Side-chain substitutions in a minibinder for a leucine rich repeat variant

A phenylalanine ring marks one end of the binding site on this target, a leucine rich repeat variant from Actinomycetes. From there the site runs past an aspartate, several alanines and a short loop to a largely hydrophobic helix. The binder is a helical minibinder of 83 residues. All structures and outcomes here are computed rather than measured, so read every effect on binding as a prediction.

Target sequence, possibly one domain of the protein: MDTPPDVLERLVRAHGDVTHIRPLLVEHPNFPRHALRTLVDEPSPHVQRLALQDLELPVTALQRLAAASESSLRRGVARHPKITDVLLEQLLSDPDFYVADAAAANPALRPIRMYQILADANL

Starting binder sequence: MSKKEREKEIKERFHRAFKVFADRTEEVEDDAEVDRLFAEFLKEIAAEMGGESEEERKLARMHAMRLFTIYKRLREWERKLRQ

Structure prediction before any mutation:
């Protein structure tokens, strides 16, 4: 199906709460990748989470999602390949286990910090 | 005892136990065996903390999982340095 990019974007904003439809829309070849970051402004956390597929998401958007009440959004930031050192440190201490563990598993966590974390635990 | 002091005590007890686990696995080269030993470590900690509250057991488990993730990543990174 050769669906126009603007139609795909409108459908995501209108129907992004429906779990099985979201992947069909944003993974479509015609979906405008530059529009992903604008989804951080949407009211639904399910739609906001799609912005995290943008590997060049601005730091301000990452910061906003890292402070979200929904732990699934914070977990998505903790998994983001371009997470900053500051946000990574923040999410390592997140009260939600799955968020903190995702931060600990992120390849951006540097070995020197991993040694420091173990040393703080007397390992 | 305040909540903060209790949490510190739980973390310290856990750190001592985790160090024993880490020392036992330092010479183990098989990653699957390390995973198995960690699963047994978690069972031992859960049994030892049978008198603790659910919140206290959750705290210990969260601590264990995070440290184990980091421990495995450092084992892998050090392995790469030797190549």
């Amino acid at each position: 199906m050769d669906t126009p990019p603007d139609v795909l974007e409108r459908l995501v904003r209108a129907h992004g709460d429906v779990t099985h439809i979201r992947p069909l829309l944003v993974e479509h070849p015609n979906f405008p990748r530059h529009a992903l970051r604008t989804l951080v402004d949407e009211p639904s956390p399910h739609v906001q989470r799609l912005a995290l597929q943008d590997l060049e998401l601005p730091v301000t958007a990452l910061q906003r999602l890292a402070a979200a009440s929904e732990s699934s959004l914070r977990r998505g930031v903790a998994r983001h390949p371009k997470i900053t050192d500051v946000l990574l440190e923040q999410l390592l201490s997140d009260p939600d286990f799955y968020v903190a563990d995702a931060a600990a598993a992120n390849p951006a966590l540097r070995p020197i910090r991993m040694y420091q974390i173990l040393a703080d635990a007397n390992l | 005892m305040s909540k903060k002091e209790r949490e510190k005590e739980i973390k310290e007890r856990f750190h001592r136990a985790f160090k024993v686990f880490a020392d036992r696995t330092e010479e183990v080269e098989d990653d699957a065996e390390v995973d198995r030993l960690f699963a047994e470590f978690l069972k031992e900690i859960a049994a030892e903390m049978g008198g603790e509250s659910e919140e206290e057991r959750k705290l210990a488990r969260m601590h264990a999982m995070r440290l184990f993730t980091i421990y495995k990543r450092l084992r892998e990174w050090e392995r790469k340095l030797r190549q």

The binder's third helix lies across the site, reaching from target Phe97 to Tyr115, while its first helix meets target Ala121 and Leu123 at the end of the chain. Each candidate below makes one substitution in the incumbent, the best design so far, and is judged against it. Substitutions always refer to binder positions.

1. Variant R73Y behaves in the prediction as a severely compromised binder. Arg73, on the binder's third helix, hydrogen bonds to the backbone of target Ala104 and Asn106 and lies against Ala105 and Met114. With tyrosine there, the binder cannot be placed reliably on the target. A rigid ring with one hydroxyl is probably a poor stand-in for arginine's flexible stem and donor-rich tip.

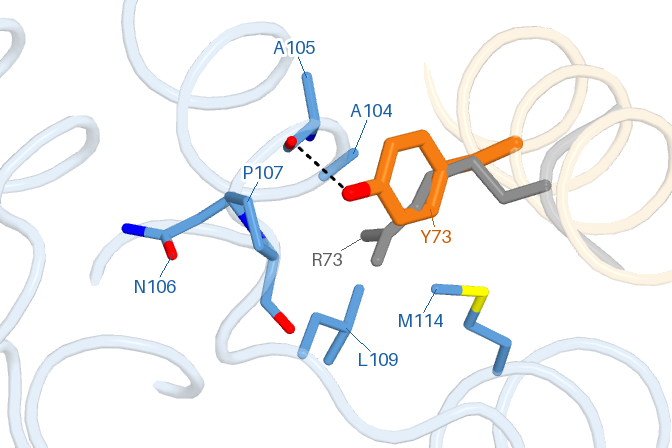
R73Y near target Ala104, Asn106 and Met114, with the old side chain in gray, the new one in orange and target residues in blue. In every panel, a dashed line is a polar contact in that particular model; some don't hold up in repeat predictions, and the text doesn't count them.

2. The A32E variant is predicted to bind the target about as well as the incumbent. Position 32 is on the binder's second helix, where neither alanine nor glutamate keeps a lasting contact with the target. The added charge appears to have no partner across the interface, and alanine stays.

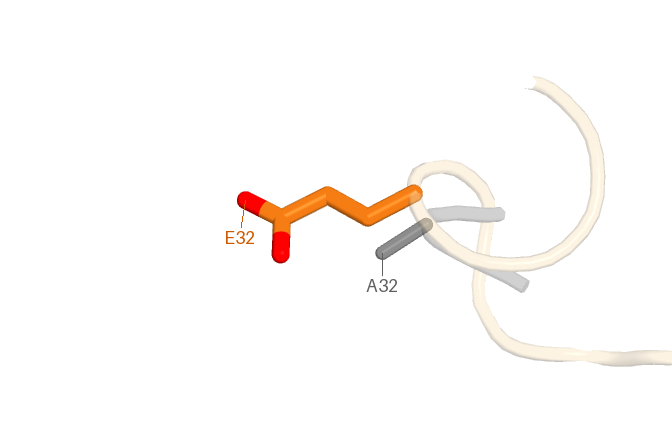
A32E, with no target residue close enough to be drawn.

3. Assuming the binder acquires R73L, the complex is expected to be far less stable. Leucine is hydrophobic, like the stem of arginine, but its side chain cannot donate hydrogen bonds to the target backbone at Ala104 and Asn106. That is a plausible cause, although the modelled complex is too uncertain to show what leucine touches.

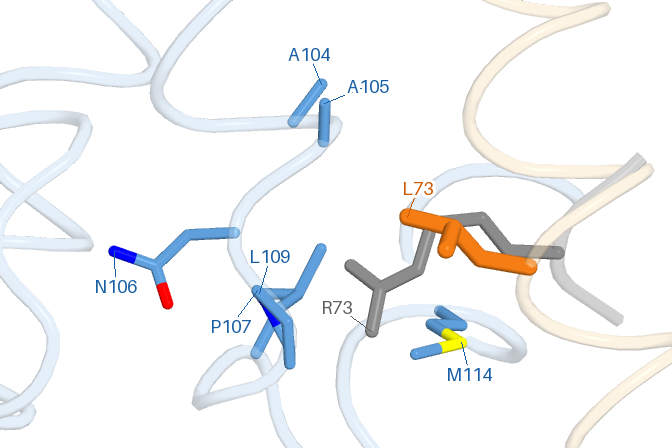
R73L beside target Ala104, Ala105, Asn106 and Met114.

4. R73F likely makes a far poorer binder than the incumbent. Phenylalanine offers a broad nonpolar face where arginine offers polar groups to the target backbone, and no dependable binding arrangement emerges. Extra hydrophobic bulk does not seem to repay the loss, so the starting design remains the incumbent.

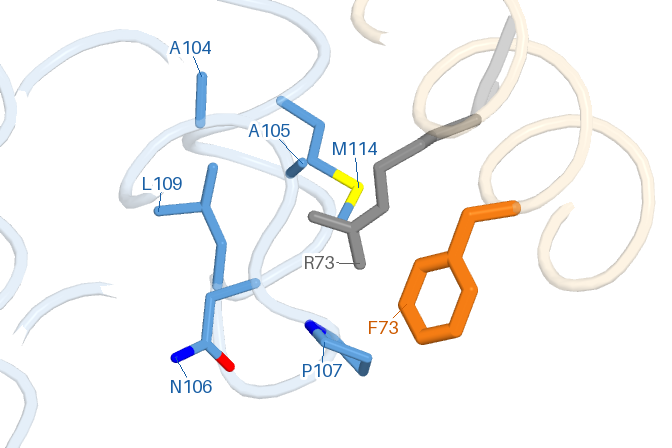
R73F beside target Ala104, Ala105, Asn106 and Met114.

5. If R66L is introduced, binding is predicted to improve. Arg66, on the binder's third helix, only grazes target Leu92, Ala100, Asp101 and Ala104, whereas leucine settles against Ala100. A compact hydrophobic side chain probably suits this small nonpolar surface better than a long charged one that forms no steady salt bridge, even with an aspartate nearby. R66L is carried forward.

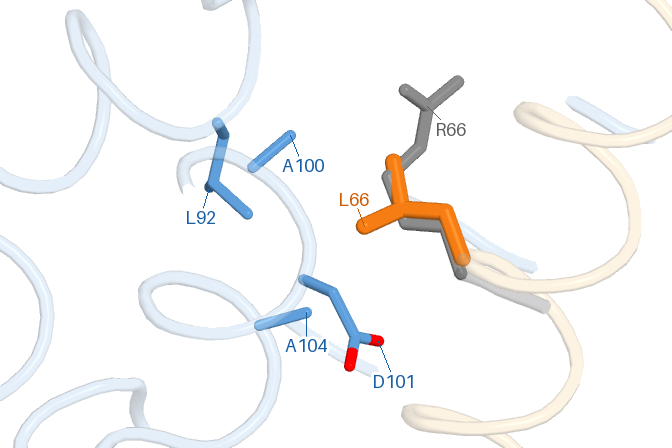
R66L with target Leu92, Ala100, Asp101 and Ala104.

6. Variant R73Y, now made alongside Leu66, behaves as a much weaker binder in the prediction. Arginine's hydrogen bonds to target Ala104 and Asn106 are given up, and again the binder has no well-defined placement. Better packing two helical turns away evidently does not compensate, and Arg73 stays.

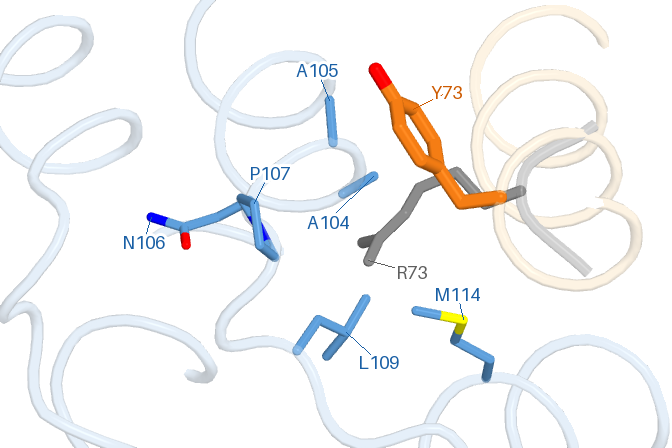
R73Y with target Ala104, Ala105, Asn106 and Met114.

7. For the K19R variant, predicted binding is about the same. On the binder's first helix, lysine and arginine both rest against target Leu123, presumably through their similar hydrocarbon stems. Binder His15 also gains a hydrogen bond to the backbone of target Ala121, but this brings no clear advantage, and Lys19 is retained.

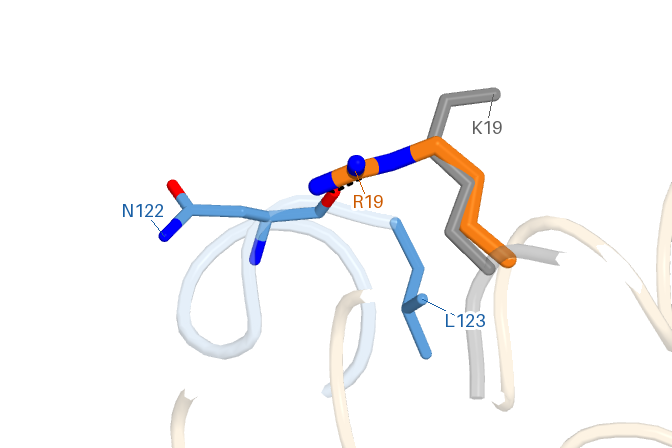
K19R next to target Asn122 and Leu123.

8. Once the binder acquires M62E, the complex is computed to be more stable. Methionine and glutamate at this third-helix position both lie against target Phe97, so the contacts do not explain the gain. Glutamate may keep its stem on the ring while presenting a more water-friendly tip at the edge of the site, but that is conjecture. Glu62 joins Leu66 in the incumbent.

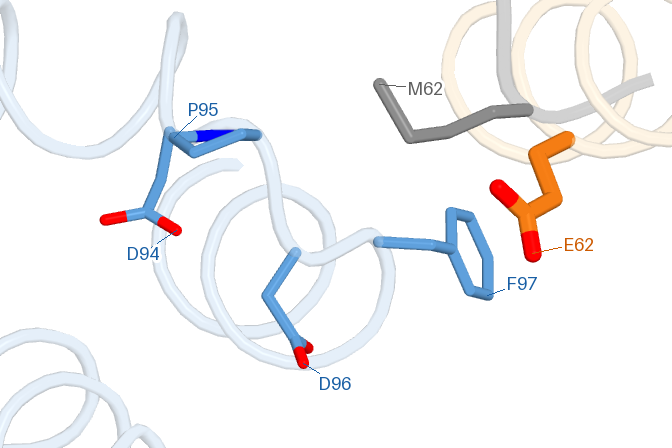
M62E near target Asp94, Pro95, Asp96 and Phe97.

9. With R73I, the binder is likely far poorer than the incumbent. Isoleucine preserves the packing against target Ala105 and Met114, yet the hydrogen bonds to the backbone of Ala104 and Asn106 disappear. This comparison helps separate arginine's two roles, and it suggests that nonpolar contact is not enough without the polar tip. The substitution is dropped.

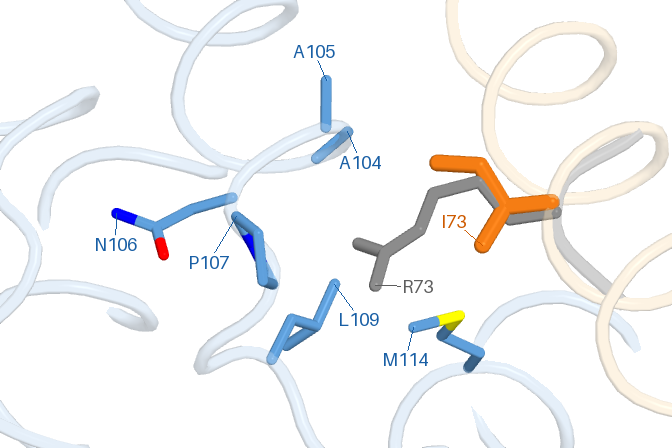
R73I beside target Ala104, Ala105, Asn106 and Met114.

10. If A22K enters the binder, binding is expected to strengthen. Ala22, on the first helix, has no steady contact with the target, while the longer lysine lies against target Leu123 and hydrogen bonds to its backbone. Elsewhere, binder Leu67 gains contact with Leu123, and binder Arg73 adds a hydrogen bond to the backbone of target Leu109. The extra reach may secure the end of the target chain and help seat the binder. The incumbent now carries Lys22, Glu62 and Leu66.

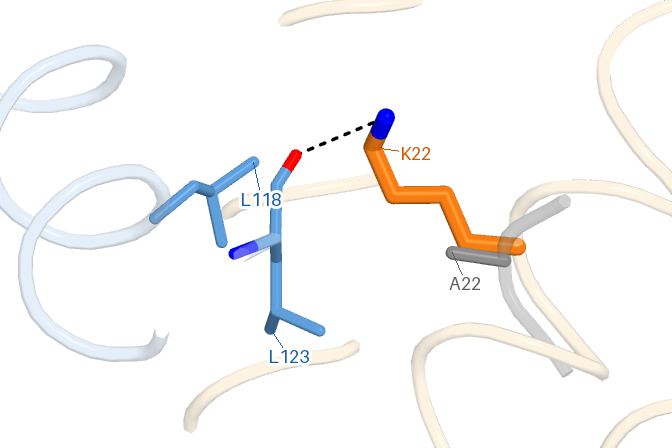
A22K with target Leu118 and Leu123.

11. Variant K22M behaves in the prediction as the incumbent's equal. Methionine keeps the contact with target Leu123 but loses the backbone hydrogen bond, while binder His15 gains one to the backbone of target Ala121. Since both long side chains fare better than alanine, reach may matter more than charge here, though the His15 bond could be offsetting a loss. Lys22 stays.

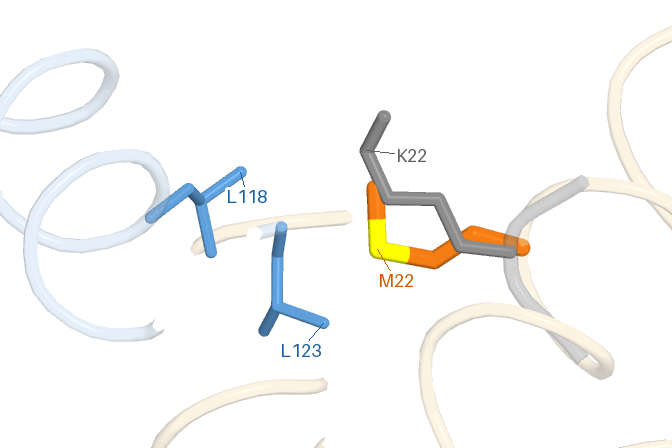
K22M with target Leu118 and Leu123.

12. The V28I variant is computed to bind about as well as the incumbent. Position 28 sits in a binder loop, and neither valine nor the slightly larger isoleucine engages the target consistently. Binder Glu78 loses its packing against target Tyr115 at no evident cost. Valine is kept.

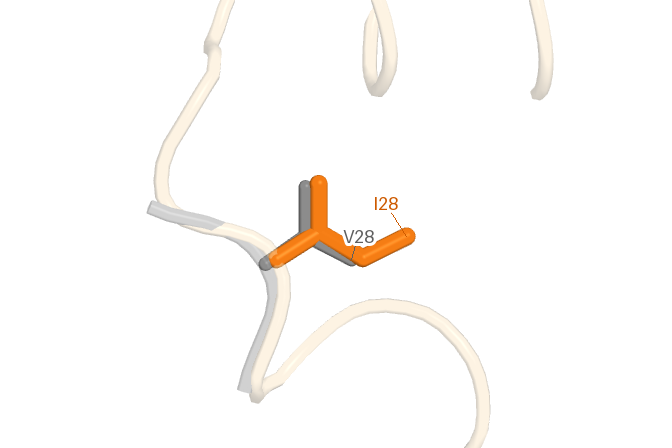
V28I, with no target residue near enough to appear.

13. Assuming the binder takes on W77H, the modelled complex is about as stable as before. Trp77, late in the binder's third helix, covers target Pro111 and Tyr115, whereas the smaller histidine ring reaches only Pro111. The contact with Tyr115 seems dispensable from this position, perhaps because binder Leu74 and Glu78 also meet that residue. The incumbent keeps Trp77.

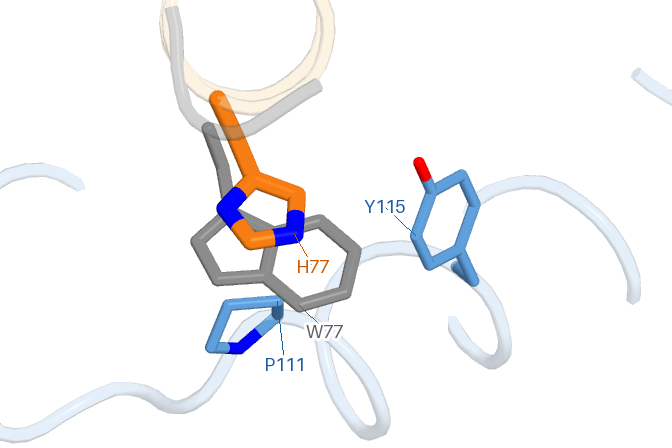
W77H next to target Pro111 and Tyr115.

14. K19L likely leaves the binder on par with the incumbent. Leucine touches target Leu123 just as lysine does. Taken with the arginine candidate, this suggests that position 19 supplies some hydrocarbon surface and that its positive charge matters little. The substitution is not carried forward.

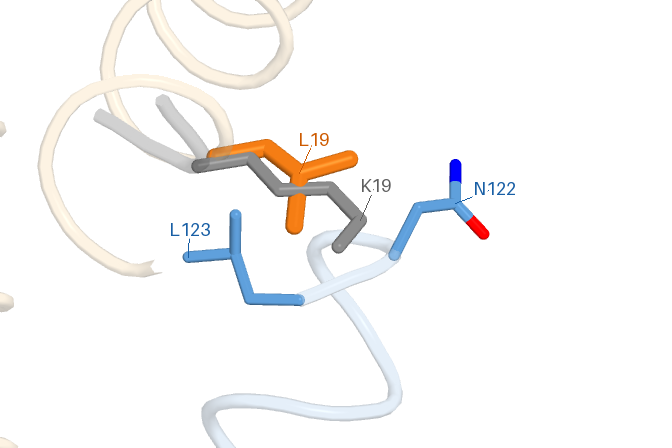
K19L next to target Asn122 and Leu123.

15. If M65L is introduced, predicted binding stays about the same. On the binder's third helix, leucine takes over methionine's contact with target Phe97, and either nonpolar side chain appears to suit the ring. Binder Arg73 loses its hydrogen bond to the backbone of target Leu109, which hints that this particular bond is not essential. Met65 remains.

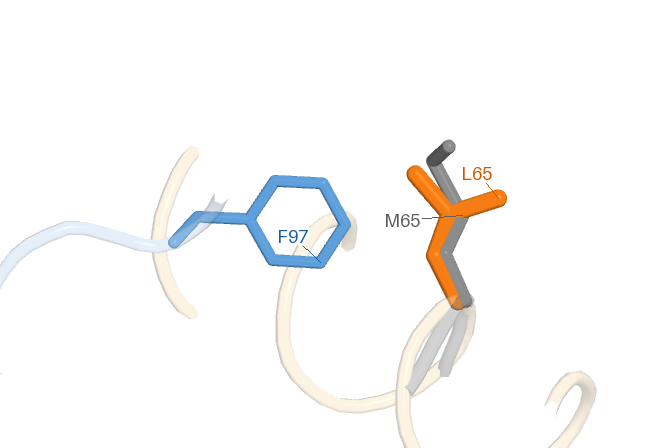
M65L beside target Phe97.

16. Variant W77Y is modelled as a binder equivalent to the incumbent. Tyrosine maintains tryptophan's contacts with target Pro111 and Tyr115. Aromatic rings often stack well on proline, and all the rings tried here touch Pro111, which may explain their similar results. Trp77 is retained.

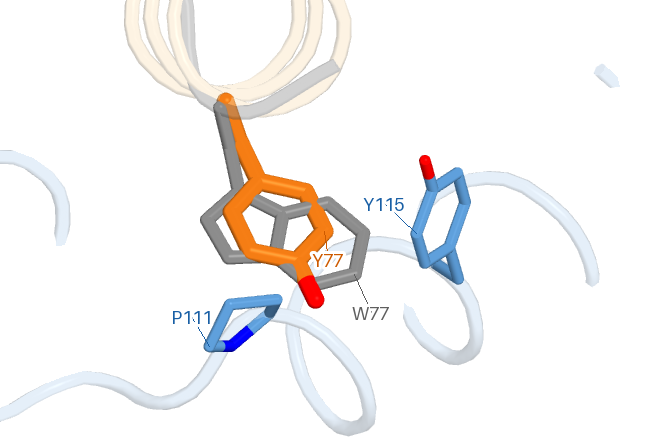
W77Y next to target Pro111 and Tyr115.

17. For the H15N variant, expected binding is essentially unchanged. Asparagine replaces histidine on the binder's first helix and still meets target Ala121, so that contact does not seem to need a ring. Binder Lys22 no longer packs against target Leu123, with no clear penalty, which cautions against crediting that packing alone for the A22K gain. His15 stays.

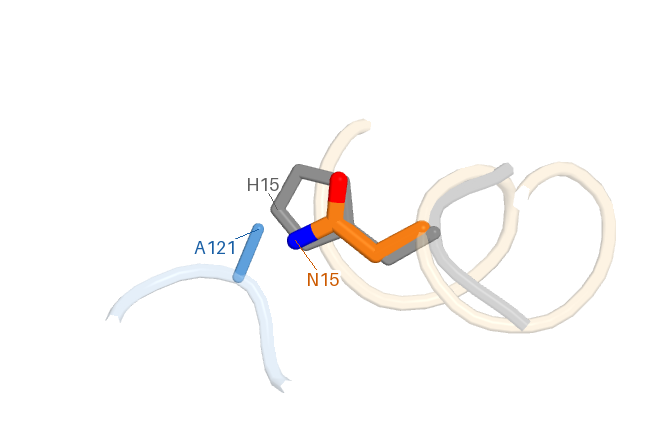
H15N beside target Ala121.

18. Should the binder acquire H15L, the complex is predicted to be as stable as before. Leucine also rests against target Ala121. Aromatic, polar and aliphatic side chains thus fare alike at this position, which suggests a peripheral contact with little reward for added hydrophobicity. The incumbent is unchanged.

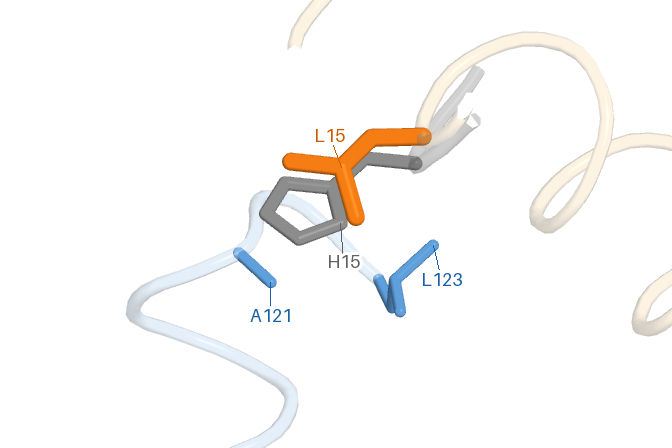
H15L with target Ala121 and Leu123.

19. R73L, made in the present incumbent, likely gives a poorer binder. Leucine keeps contact with target Met114 but loses Ala105 and the backbone hydrogen bonds to Ala104, Asn106 and Leu109. Binder Leu74 also comes away from target Pro111 and Leu118, and binder Glu78 stops packing against Tyr115, so arginine may help seat this whole stretch of helix. The predicted penalty is clear but smaller than in the starting design, perhaps because the accumulated substitutions support the complex. Arg73 is kept.

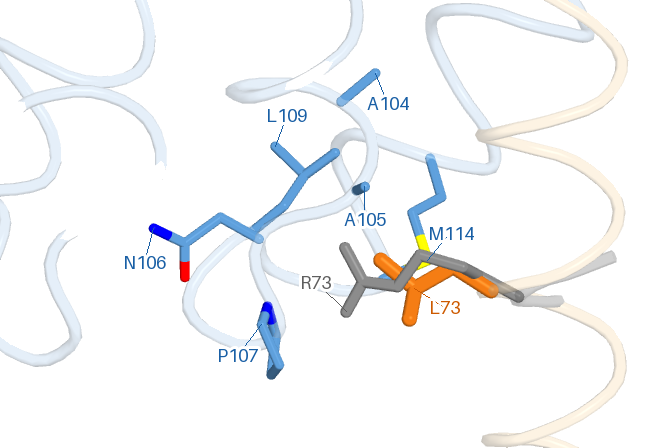
R73L with target Ala104, Asn106, Leu109 and Met114.

The best design of the series carries A22K, M62E and R66L. It is predicted to bind far better than the starting design, and its interface is modelled with confidence.

Final binder sequence: MSKKEREKEIKERFHRAFKVFKDRTEEVEDDAEVDRLFAEFLKEIAAEMGGESEEERKLAREHAMLLFTIYKRLREWERKLRQ

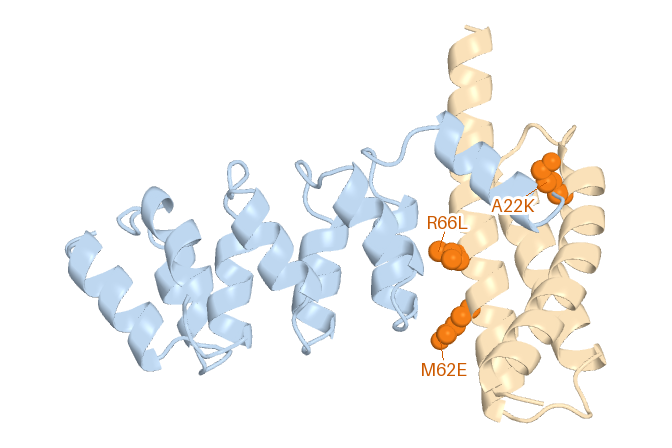
The whole final complex, with the target in pale blue, the binder in pale orange and the side chains from A22K, M62E and R66L as orange spheres.

For this target, the predictions favor a helix that presents arginine at binder position 73, where it can hydrogen bond to the target backbone at Ala104, Asn106 and Leu109. They prefer leucine to arginine at position 66, against target Ala100, and a long side chain such as lysine or methionine at position 22, within reach of target Leu123. Beside target Phe97 they prefer glutamate to methionine at position 62, for reasons the contacts leave open, and accept methionine or leucine at position 65.

The modelled interface also rests on binder Ile70 and Leu74, which cover the hydrophobic surface around target Met114 and Leu118, and on binder Phe18 and Leu67 against target Leu123. Binder Thr69 and Glu78 hydrogen bond to target Asp101 and Tyr115, respectively. These positions are not varied, so their importance is inferred from structure alone.

Binder positions 15, 19 and 77 tolerate the alternatives tried, though only aromatic rings are sampled at 77, and the substitutions away from the interface at 28 and 32 bring no predicted benefit. What the predictions most strongly discourage is trading Arg73 for an aromatic or aliphatic side chain, even one that preserves its nonpolar contacts.